Q: The target is the regulator of ribonuclease activity B domain-containing protein from Gammaproteobacteria.

Target sequence: MNFPNDIDGDVMRSLEENGFDFDNETQVEFNIDFKHWPLTDNEKEAIQKLYPNCELIEPEEADINNGDLFGYVQFYVLSKVDHDFIVNTQNSVTNQMKQYGGWCDSWAVGLGHA

Starting minibinder: MTVRRTFYKVGRDGPPREAVITLEDGTATISLRILSSRSTDGLPEALRRALQRARVAARRELAALR

Predicted starting complex, target first:
């Protein structure tokens, strides 16, 4: 496949080198980081309403001891890994999360191994 | 068996990176690779976040392997 020359394209080229099947739908993980943590109860409720299947992931004790005081919000979308989809989703999530000091920081997929 | 994942974002938290999570006989190994040298701004934060996310993913893959 011919991927755009950007950072998401770099990831997709790496996936292709590793035998990822772009023709299948897969659970695509999106991660939302925030400028503040913890989130307020009102923020959590609003975010969960927007992303009903999201998970709020707290930092672990080891993370906190290493100066990582922030958790994040994670959700999945069942989709093919398509460059337009990835970029548009990241932008849409970031625009929606801006009011809570948040942004879509990353996406991920699993490469299955037996 | 081996489980792999690739995680990316363009932004404040540095360059795109790939994590490979290998699960073998109750051991989890996490390898991080920077895929691009487009910018190294925010690399320390990007590595910390990538490792955090890889640990979560490894835990889930171990739970799924029963």
């Amino acid at each position: 496949m011919n991927f755009p020359n950007d950072i998401d394209g770099d990831v997709m080229r790496s996936l292709e080198e590793n035998g990822f099947d772009f023709d299948n739908e897969t659970q695509v993980e999106f991660n939302i980081d925030f400028k503040h943590w913890p989130l307020t109860d009102n923020e959590k409720e609003a975010i969960q309403k927007l992303y009903p299947n999201c998970e709020l992931i707290e930092p672990e004790e080891a993370d906190i001891n290493n100066g990582d005081l922030f958790g994040y919000v994670q959700f999945y979308v069942l989709s093919k890994v398509d460059h337009d989809f990835i970029v548009n989703t990241q932008n849409s999530v970031t625009n929606q999360m801006k009011q809570y000091g948040g942004w879509c920081d990353s996406w991920a997929v699993g490469l299955g191994h037996a | 068996m081996t489980v792999r994942r690739t995680f990316y974002k363009v932004g404040r938290d540095g360059p795109p990176r790939e994590a490979v999570i290998t699960l073998e006989d109750g051991t989890a190994t996490i390898s991080l690779r920077i895929l691009s040298s487009r910018s190294t701004d925010g690399l320390p934060e990007a590595l910390r976040r990538a490792l955090q996310r890889a640990r979560v993913a490894a835990r889930r893959e171990l739970a799924a392997l029963r």

A: All structures and binding effects here are computed estimates that would need experimental confirmation.

Q: Sort the binder substitution R49Q into one of three bins: stronger binder, weaker binder, or no change.

A: Much weaker, by prediction. Arg49, in the binder's helix, forms a salt bridge with target Asp33 and hydrogen bonds to the backbone of target Phe70 and Gly71. Glutamine is shorter and uncharged, so it plausibly cannot replace that anchor, though the variant's placement is too uncertain to read contacts from. The starting design remains the template.

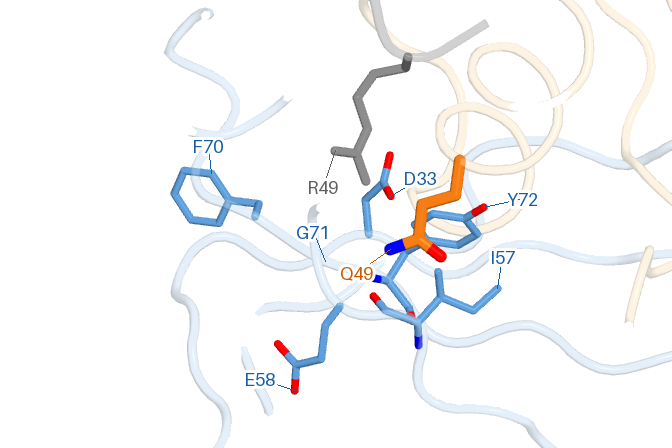
R49Q overlaid on the earlier pose near target Asp33, Phe70 and Gly71, with the old side chain gray, the new one orange and target residues blue. The close-ups each come from a single predicted structure, whose polar contacts are dashed; some don't hold up in repeat predictions, and the text doesn't count them.

Q: Should F7Y be considered a downgrade from the template?

A: No, essentially a lateral move in the predictions. Either ring, on the binder's first strand, rests against target Ala108. The added hydroxyl brings no new contact, and Phe7 stays.

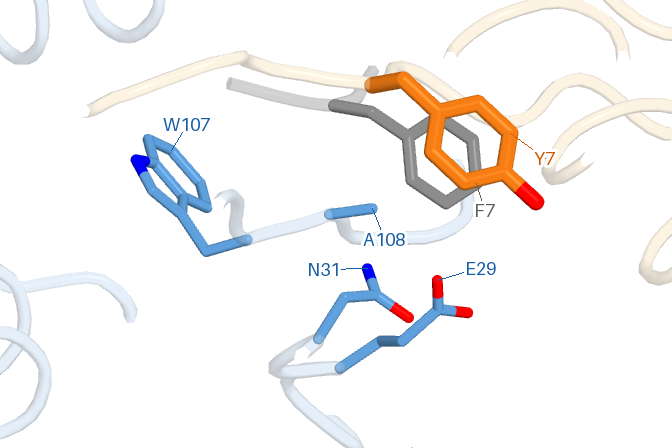
F7Y beside target Trp107 and Ala108.

Q: I'm tempted to drop R12Y. Would that mean missing a better binder?

A: No, it is predicted to bind about the same. Binder Arg12 sits in a loop without a steady partner, and tyrosine only grazes target Thr94, Trp103, Cys104 and Asp105.

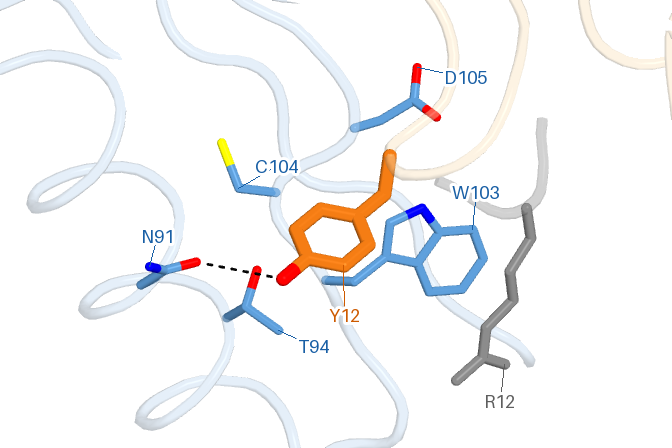
R12Y near target Thr94, Trp103 and Asp105, with the old binder overlaid on the new pose.

Q: Is F7L stronger, weaker or unchanged?

A: No predicted change. Leucine meets target Ala108 as phenylalanine does, suggesting that this contact needs no aromatic ring. Elsewhere, binder Arg49 gains a salt bridge to target Asp68, while binder Arg48 stops packing against that residue.

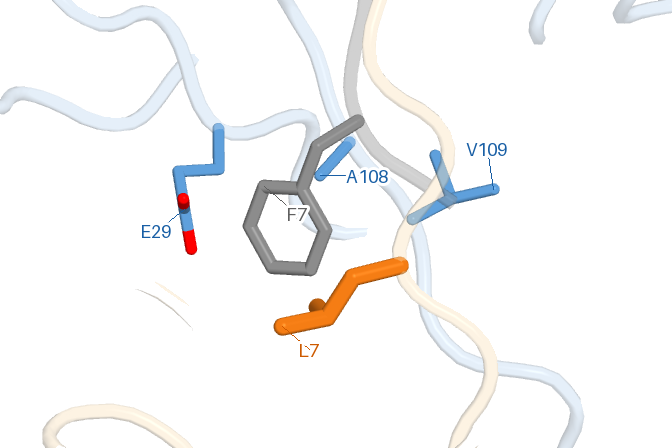
F7L near target Ala108 and Val109, with the old binder overlaid on the new pose.

Q: Is R17Y a downgrade?

A: No, a predicted upgrade, and it becomes the template. On the binder's second strand, Arg17 gives up a salt bridge with target Asp105, and tyrosine finds no lasting partner. Meanwhile, binder Arg38 adds packing against target Asn5 and Asp10, and binder Arg49 pairs with target Asp68. The benefit may be indirect, since the local contacts don't explain it.

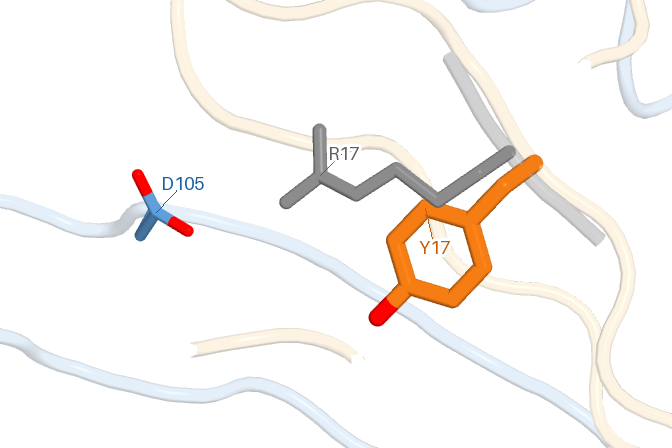
R17Y near target Asp105.

Q: Would dropping R59K cost us a better binder?

A: No, modelled binding is about the same. Lysine keeps the salt bridge from the binder's helix to target Glu60, so either positive side chain seems to serve.

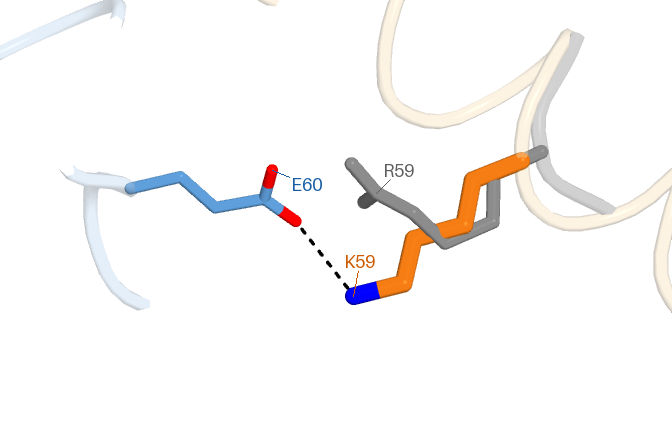
R59K beside target Glu60.

Q: Which bin does T6Y belong in?

A: Much stronger in the predictions, making it the new template. Thr6, on the binder's first strand, only brushes target Ala108 and Val109, whereas tyrosine lies against target Gly110 and His113. Binder Lys9 gains a salt bridge to target Asp8 and a hydrogen bond to Gln90, and binder Val10 meets target Ser106. Binder Pro16 loses its packing on target Ile7, as does binder Leu35 on target Val11 and Ser14. The larger side chain may seat the whole strand differently.

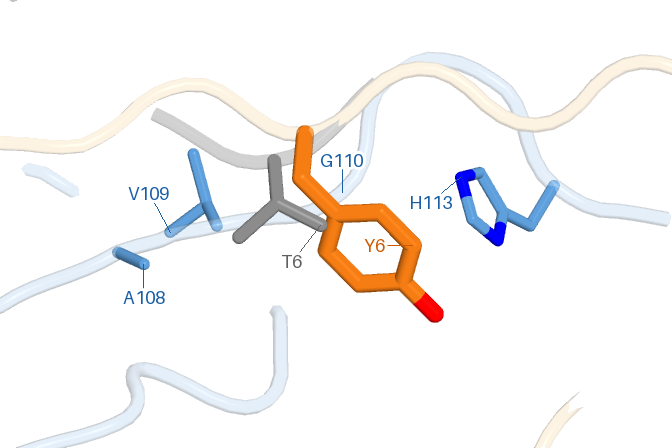
T6Y beside target Ala108, Val109, Gly110 and His113.

Q: Should R60K count as a downgrade?

A: No, it is computed to be a lateral move. From the binder's helix, lysine retains the salt bridge to target Glu55 and the hydrogen bond to Gln74. It loses arginine's hydrogen bond to target Tyr76, apparently at little cost.

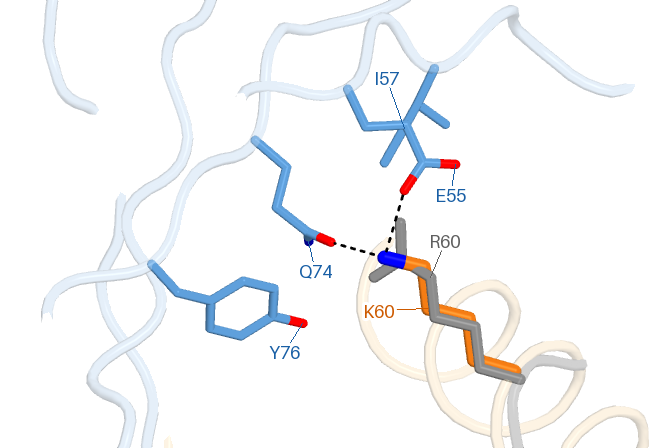
R60K near target Glu55, Gln74 and Tyr76.

Q: If I drop Y8F, do I miss a better binder?

A: No, expected binding is similar. Both rings pack from the binder's first strand onto target Ala108, so the hydroxyl looks dispensable. Binder Val10 also loses contact with target Ser106.

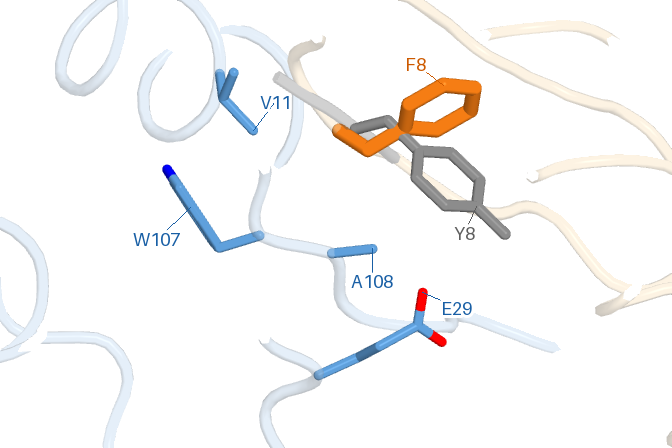
Y8F near target Val11, Trp107 and Ala108.

Q: How would you sort L35Q together with V56D?

A: Much weaker, as modelled, so neither is kept. In a binder loop, Leu35 only skims target Ser14, while glutamine packs against and hydrogen bonds to target Asp10. In the binder's helix, Val56 loses its hydrophobic contact with target Ile57; aspartate hydrogen bonds to target Tyr72 but puts negative charge near Glu60. Binder Arg60 also switches from target Glu55 to Glu29, and binder Val10 and Arg38 lose some packing. Repulsion and lost hydrophobic contact are plausible causes, but neither substitution is tested alone.

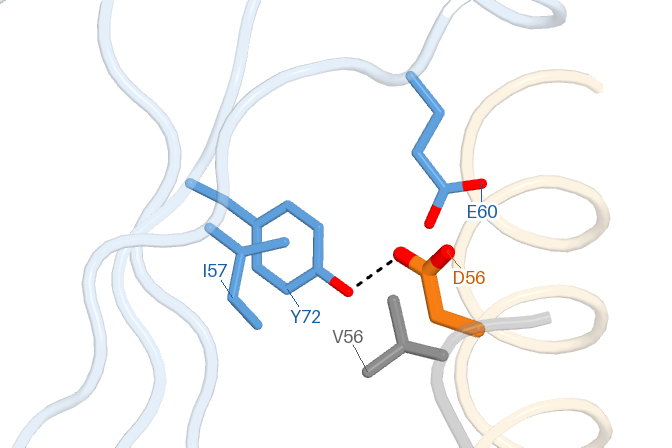
V56D near target Ile57, Glu60 and Tyr72.

Q: Is T22V a step down from the template?

A: No, a sideways step by prediction. Neither side chain at this position on the binder's second strand engages the target consistently.

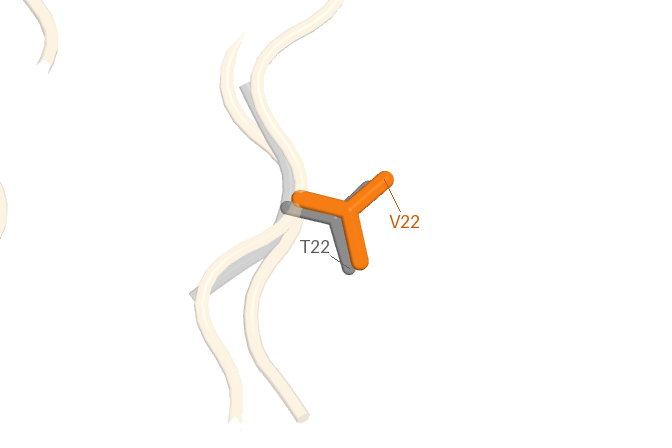
T22V, with no target residue close enough to draw.

Q: I'm tempted to drop the pair Y17V and D41A. Would I miss a better binder?

A: Yes, keep it; predicted binding improves, and the pair enters the template. Neither binder position, 17 on the second strand or 41 in a loop, holds a target contact before or after. Binder Leu35 does regain packing on target Ser14. Valine suits strands and alanine removes a negative charge from a binder facing an acidic target, but these are guesses, and the credit cannot be divided.

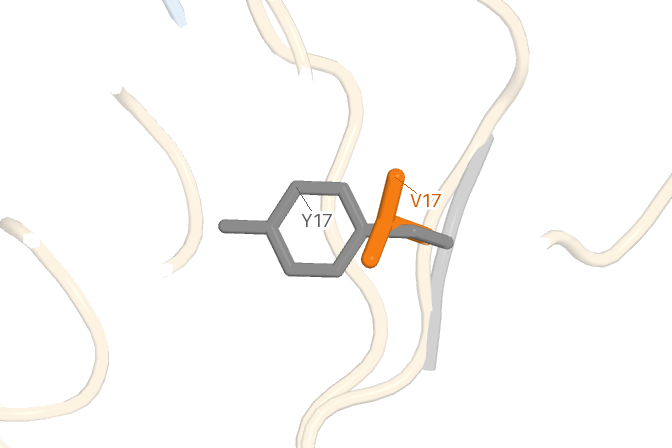
Y17V, with no target residue close enough to draw.

Q: Which bin for T27E?

A: No change is predicted. On the binder's third strand, neither threonine nor glutamate has a steady target partner, which may be why the negative charge is tolerated.

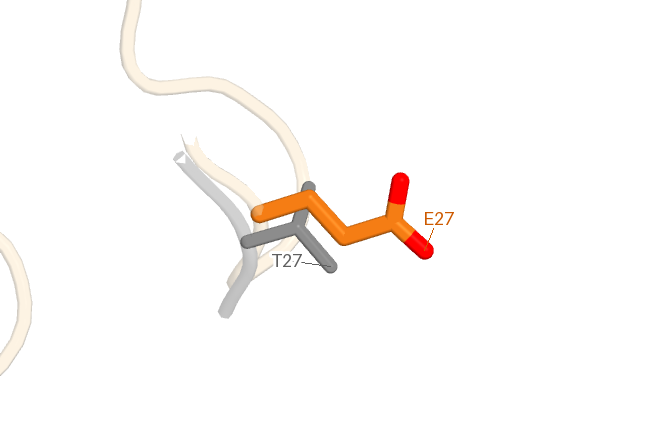
T27E, with no target residue close enough to draw.

Q: Would G14L be a downgrade?

A: No, a computed upgrade, and it is carried forward. Glycine and leucine in this binder loop both make only glancing contact with target Ile7. The differences lie elsewhere: binder Val3 gains a backbone hydrogen bond with target Ala114, and binder Lys9 gains packing on target Asp105 and a backbone hydrogen bond to Ser106. Binder Val10, Pro16 and Arg53 lose contacts with target Ser106, Asp10 and Asp105, respectively. Replacing flexible glycine may steady the loop and neighboring strand.

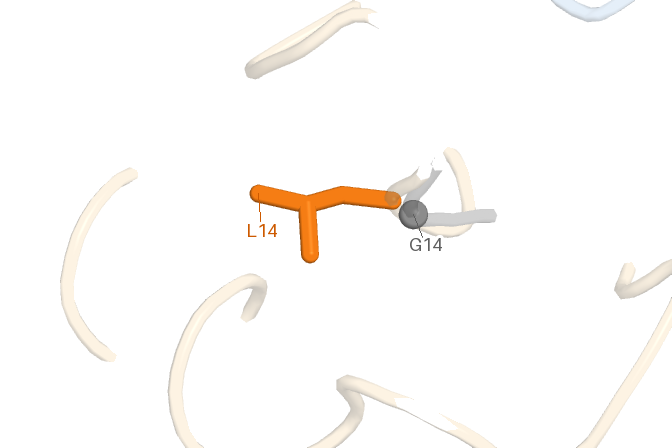
G14L, with no target residue close enough to draw.

Q: Would leaving out R12N mean missing a better binder?

A: No, the prediction is about level. In this template, binder Arg12 packs against target Asp105 and makes a backbone hydrogen bond to it. Asparagine loses the packing but keeps the bond, which needs no particular side chain.

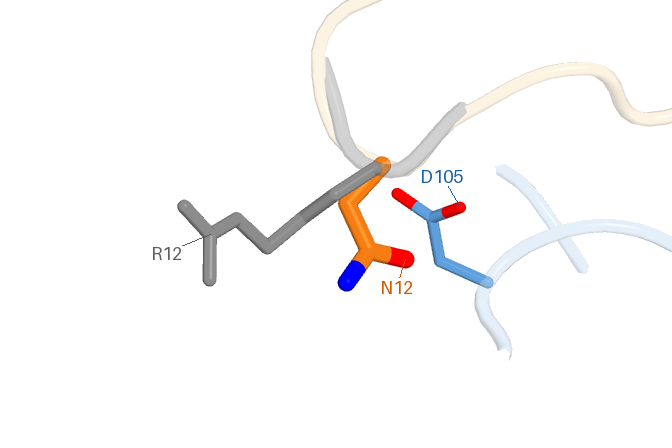
R12N beside target Asp105.

Q: Is Y6I stronger, weaker or unchanged?

A: Unchanged, by prediction. Binder Tyr6 rests on target Gly110, while isoleucine only brushes target Ala108, Val109 and Gly110. The ring is therefore not essential in this template. Perhaps the earlier gain reflects having more hydrophobic bulk than threonine offers. Tyrosine stays.

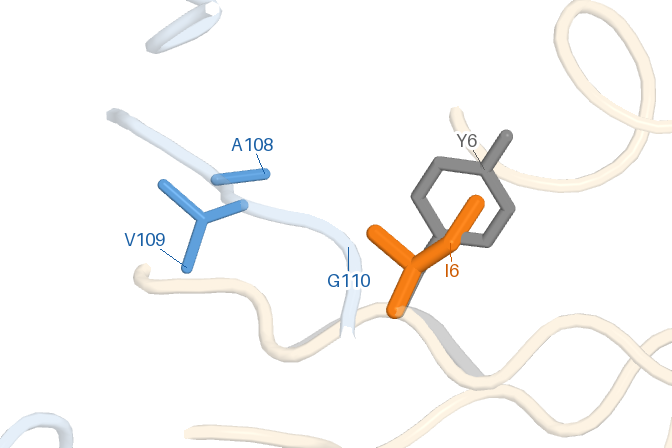
Y6I near target Ala108, Val109 and Gly110.

Q: Should G11Y be considered a downgrade?

A: No, a lateral move as modelled. Gly11, in a binder loop, makes a backbone hydrogen bond with target Asp105; tyrosine trades it for packing on target Trp103. Binder Val3 also loses its backbone bond with target Ala114. The gain and losses may offset each other.

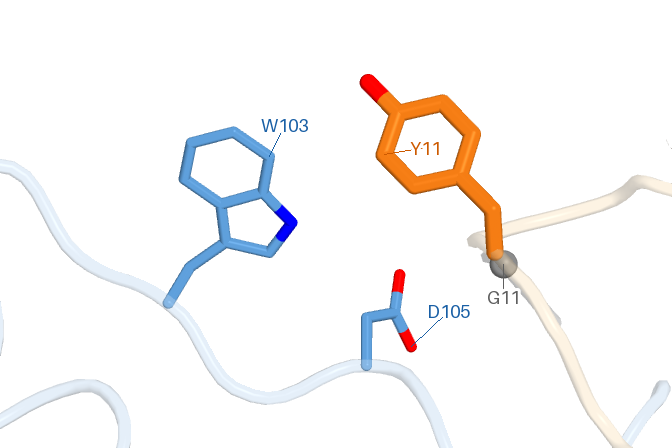
G11Y near target Trp103 and Asp105.

Q: I'm inclined to drop Q52L. Would a better binder go with it?

A: No, it is expected to bind much as the template does. Gln52, in the binder's helix, packs against target Asp63, whereas leucine only grazes target Asp63, Asp68 and Tyr72. A hydrophobic side chain seems to gain little in this acidic patch. The bond between binder Val3 and target Ala114 is absent here too.

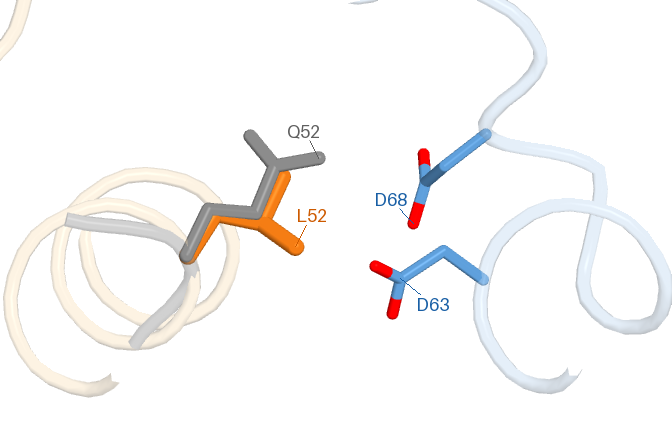
Q52L near target Asp63 and Asp68.

Q: Where would you sort R60G?

A: Under no predicted change. Glycine in the binder's helix forfeits Arg60's salt bridge to target Glu55 and its hydrogen bonds to Gln74 and Tyr76, and binder Val3 again loses its bond to target Ala114. The contacts don't explain this tolerance, but it suggests that Arg60 contributes less than its partners imply.

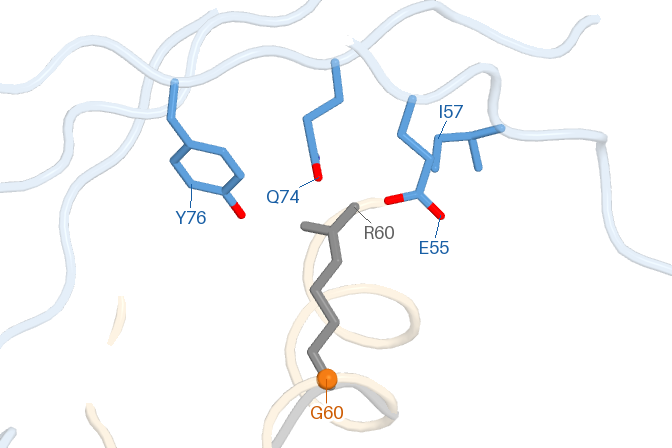
R60G near target Glu55, Gln74 and Tyr76.

Q: Which design comes out best overall?

A: The template established by G14L. Relative to the start it carries T6Y, G14L, R17V and D41A, and it is predicted to bind far better, with a confidently modelled interface.

Final sequence: MTVRRYFYKVGRDLPPVEAVITLEDGTATISLRILSSRSTAGLPEALRRALQRARVAARRELAALR

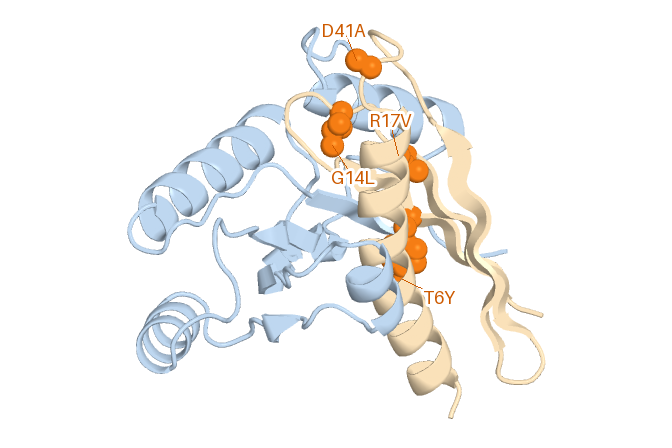
The final complex, with the target pale blue, the binder pale orange and side chains that differ from the start shown as orange spheres.

Q: What does this target want from a binder?

A: The predictions favor a binder strand paired with the target's own. Binder Val3, Arg5, Phe7, Lys9 and Gly11 make backbone hydrogen bonds along the target stretch from Asp105 to Ala114. On that strand, tyrosine or isoleucine suits position 6, phenylalanine, tyrosine or leucine served at 7 in the starting design, and either phenylalanine or tyrosine fits 8. Away from close contact, leucine is favored over glycine at binder position 14, as is the combination of Val17 and Ala41.

They also favor positive side chains facing the target's acidic residues: binder Lys9 with target Asp8, Arg38 with Asp10, Arg53 with Asp33, Arg55 with Glu60 and Asp63, and Arg59 with Glu60. Of these, only position 59 is varied, and lysine does as well there. Binder Val56 adds hydrophobic packing against target Ile57, while binder positions 12, 22, 27, 52 and 60 tolerate the substitutions tried.

The predictions argue against glutamine at binder position 49, at least in the starting design, since Arg49 is not among the final contacts. They also disfavor combining L35Q with V56D, which replaces hydrophobic side chains with polar ones and brings a negative charge close to target Glu60.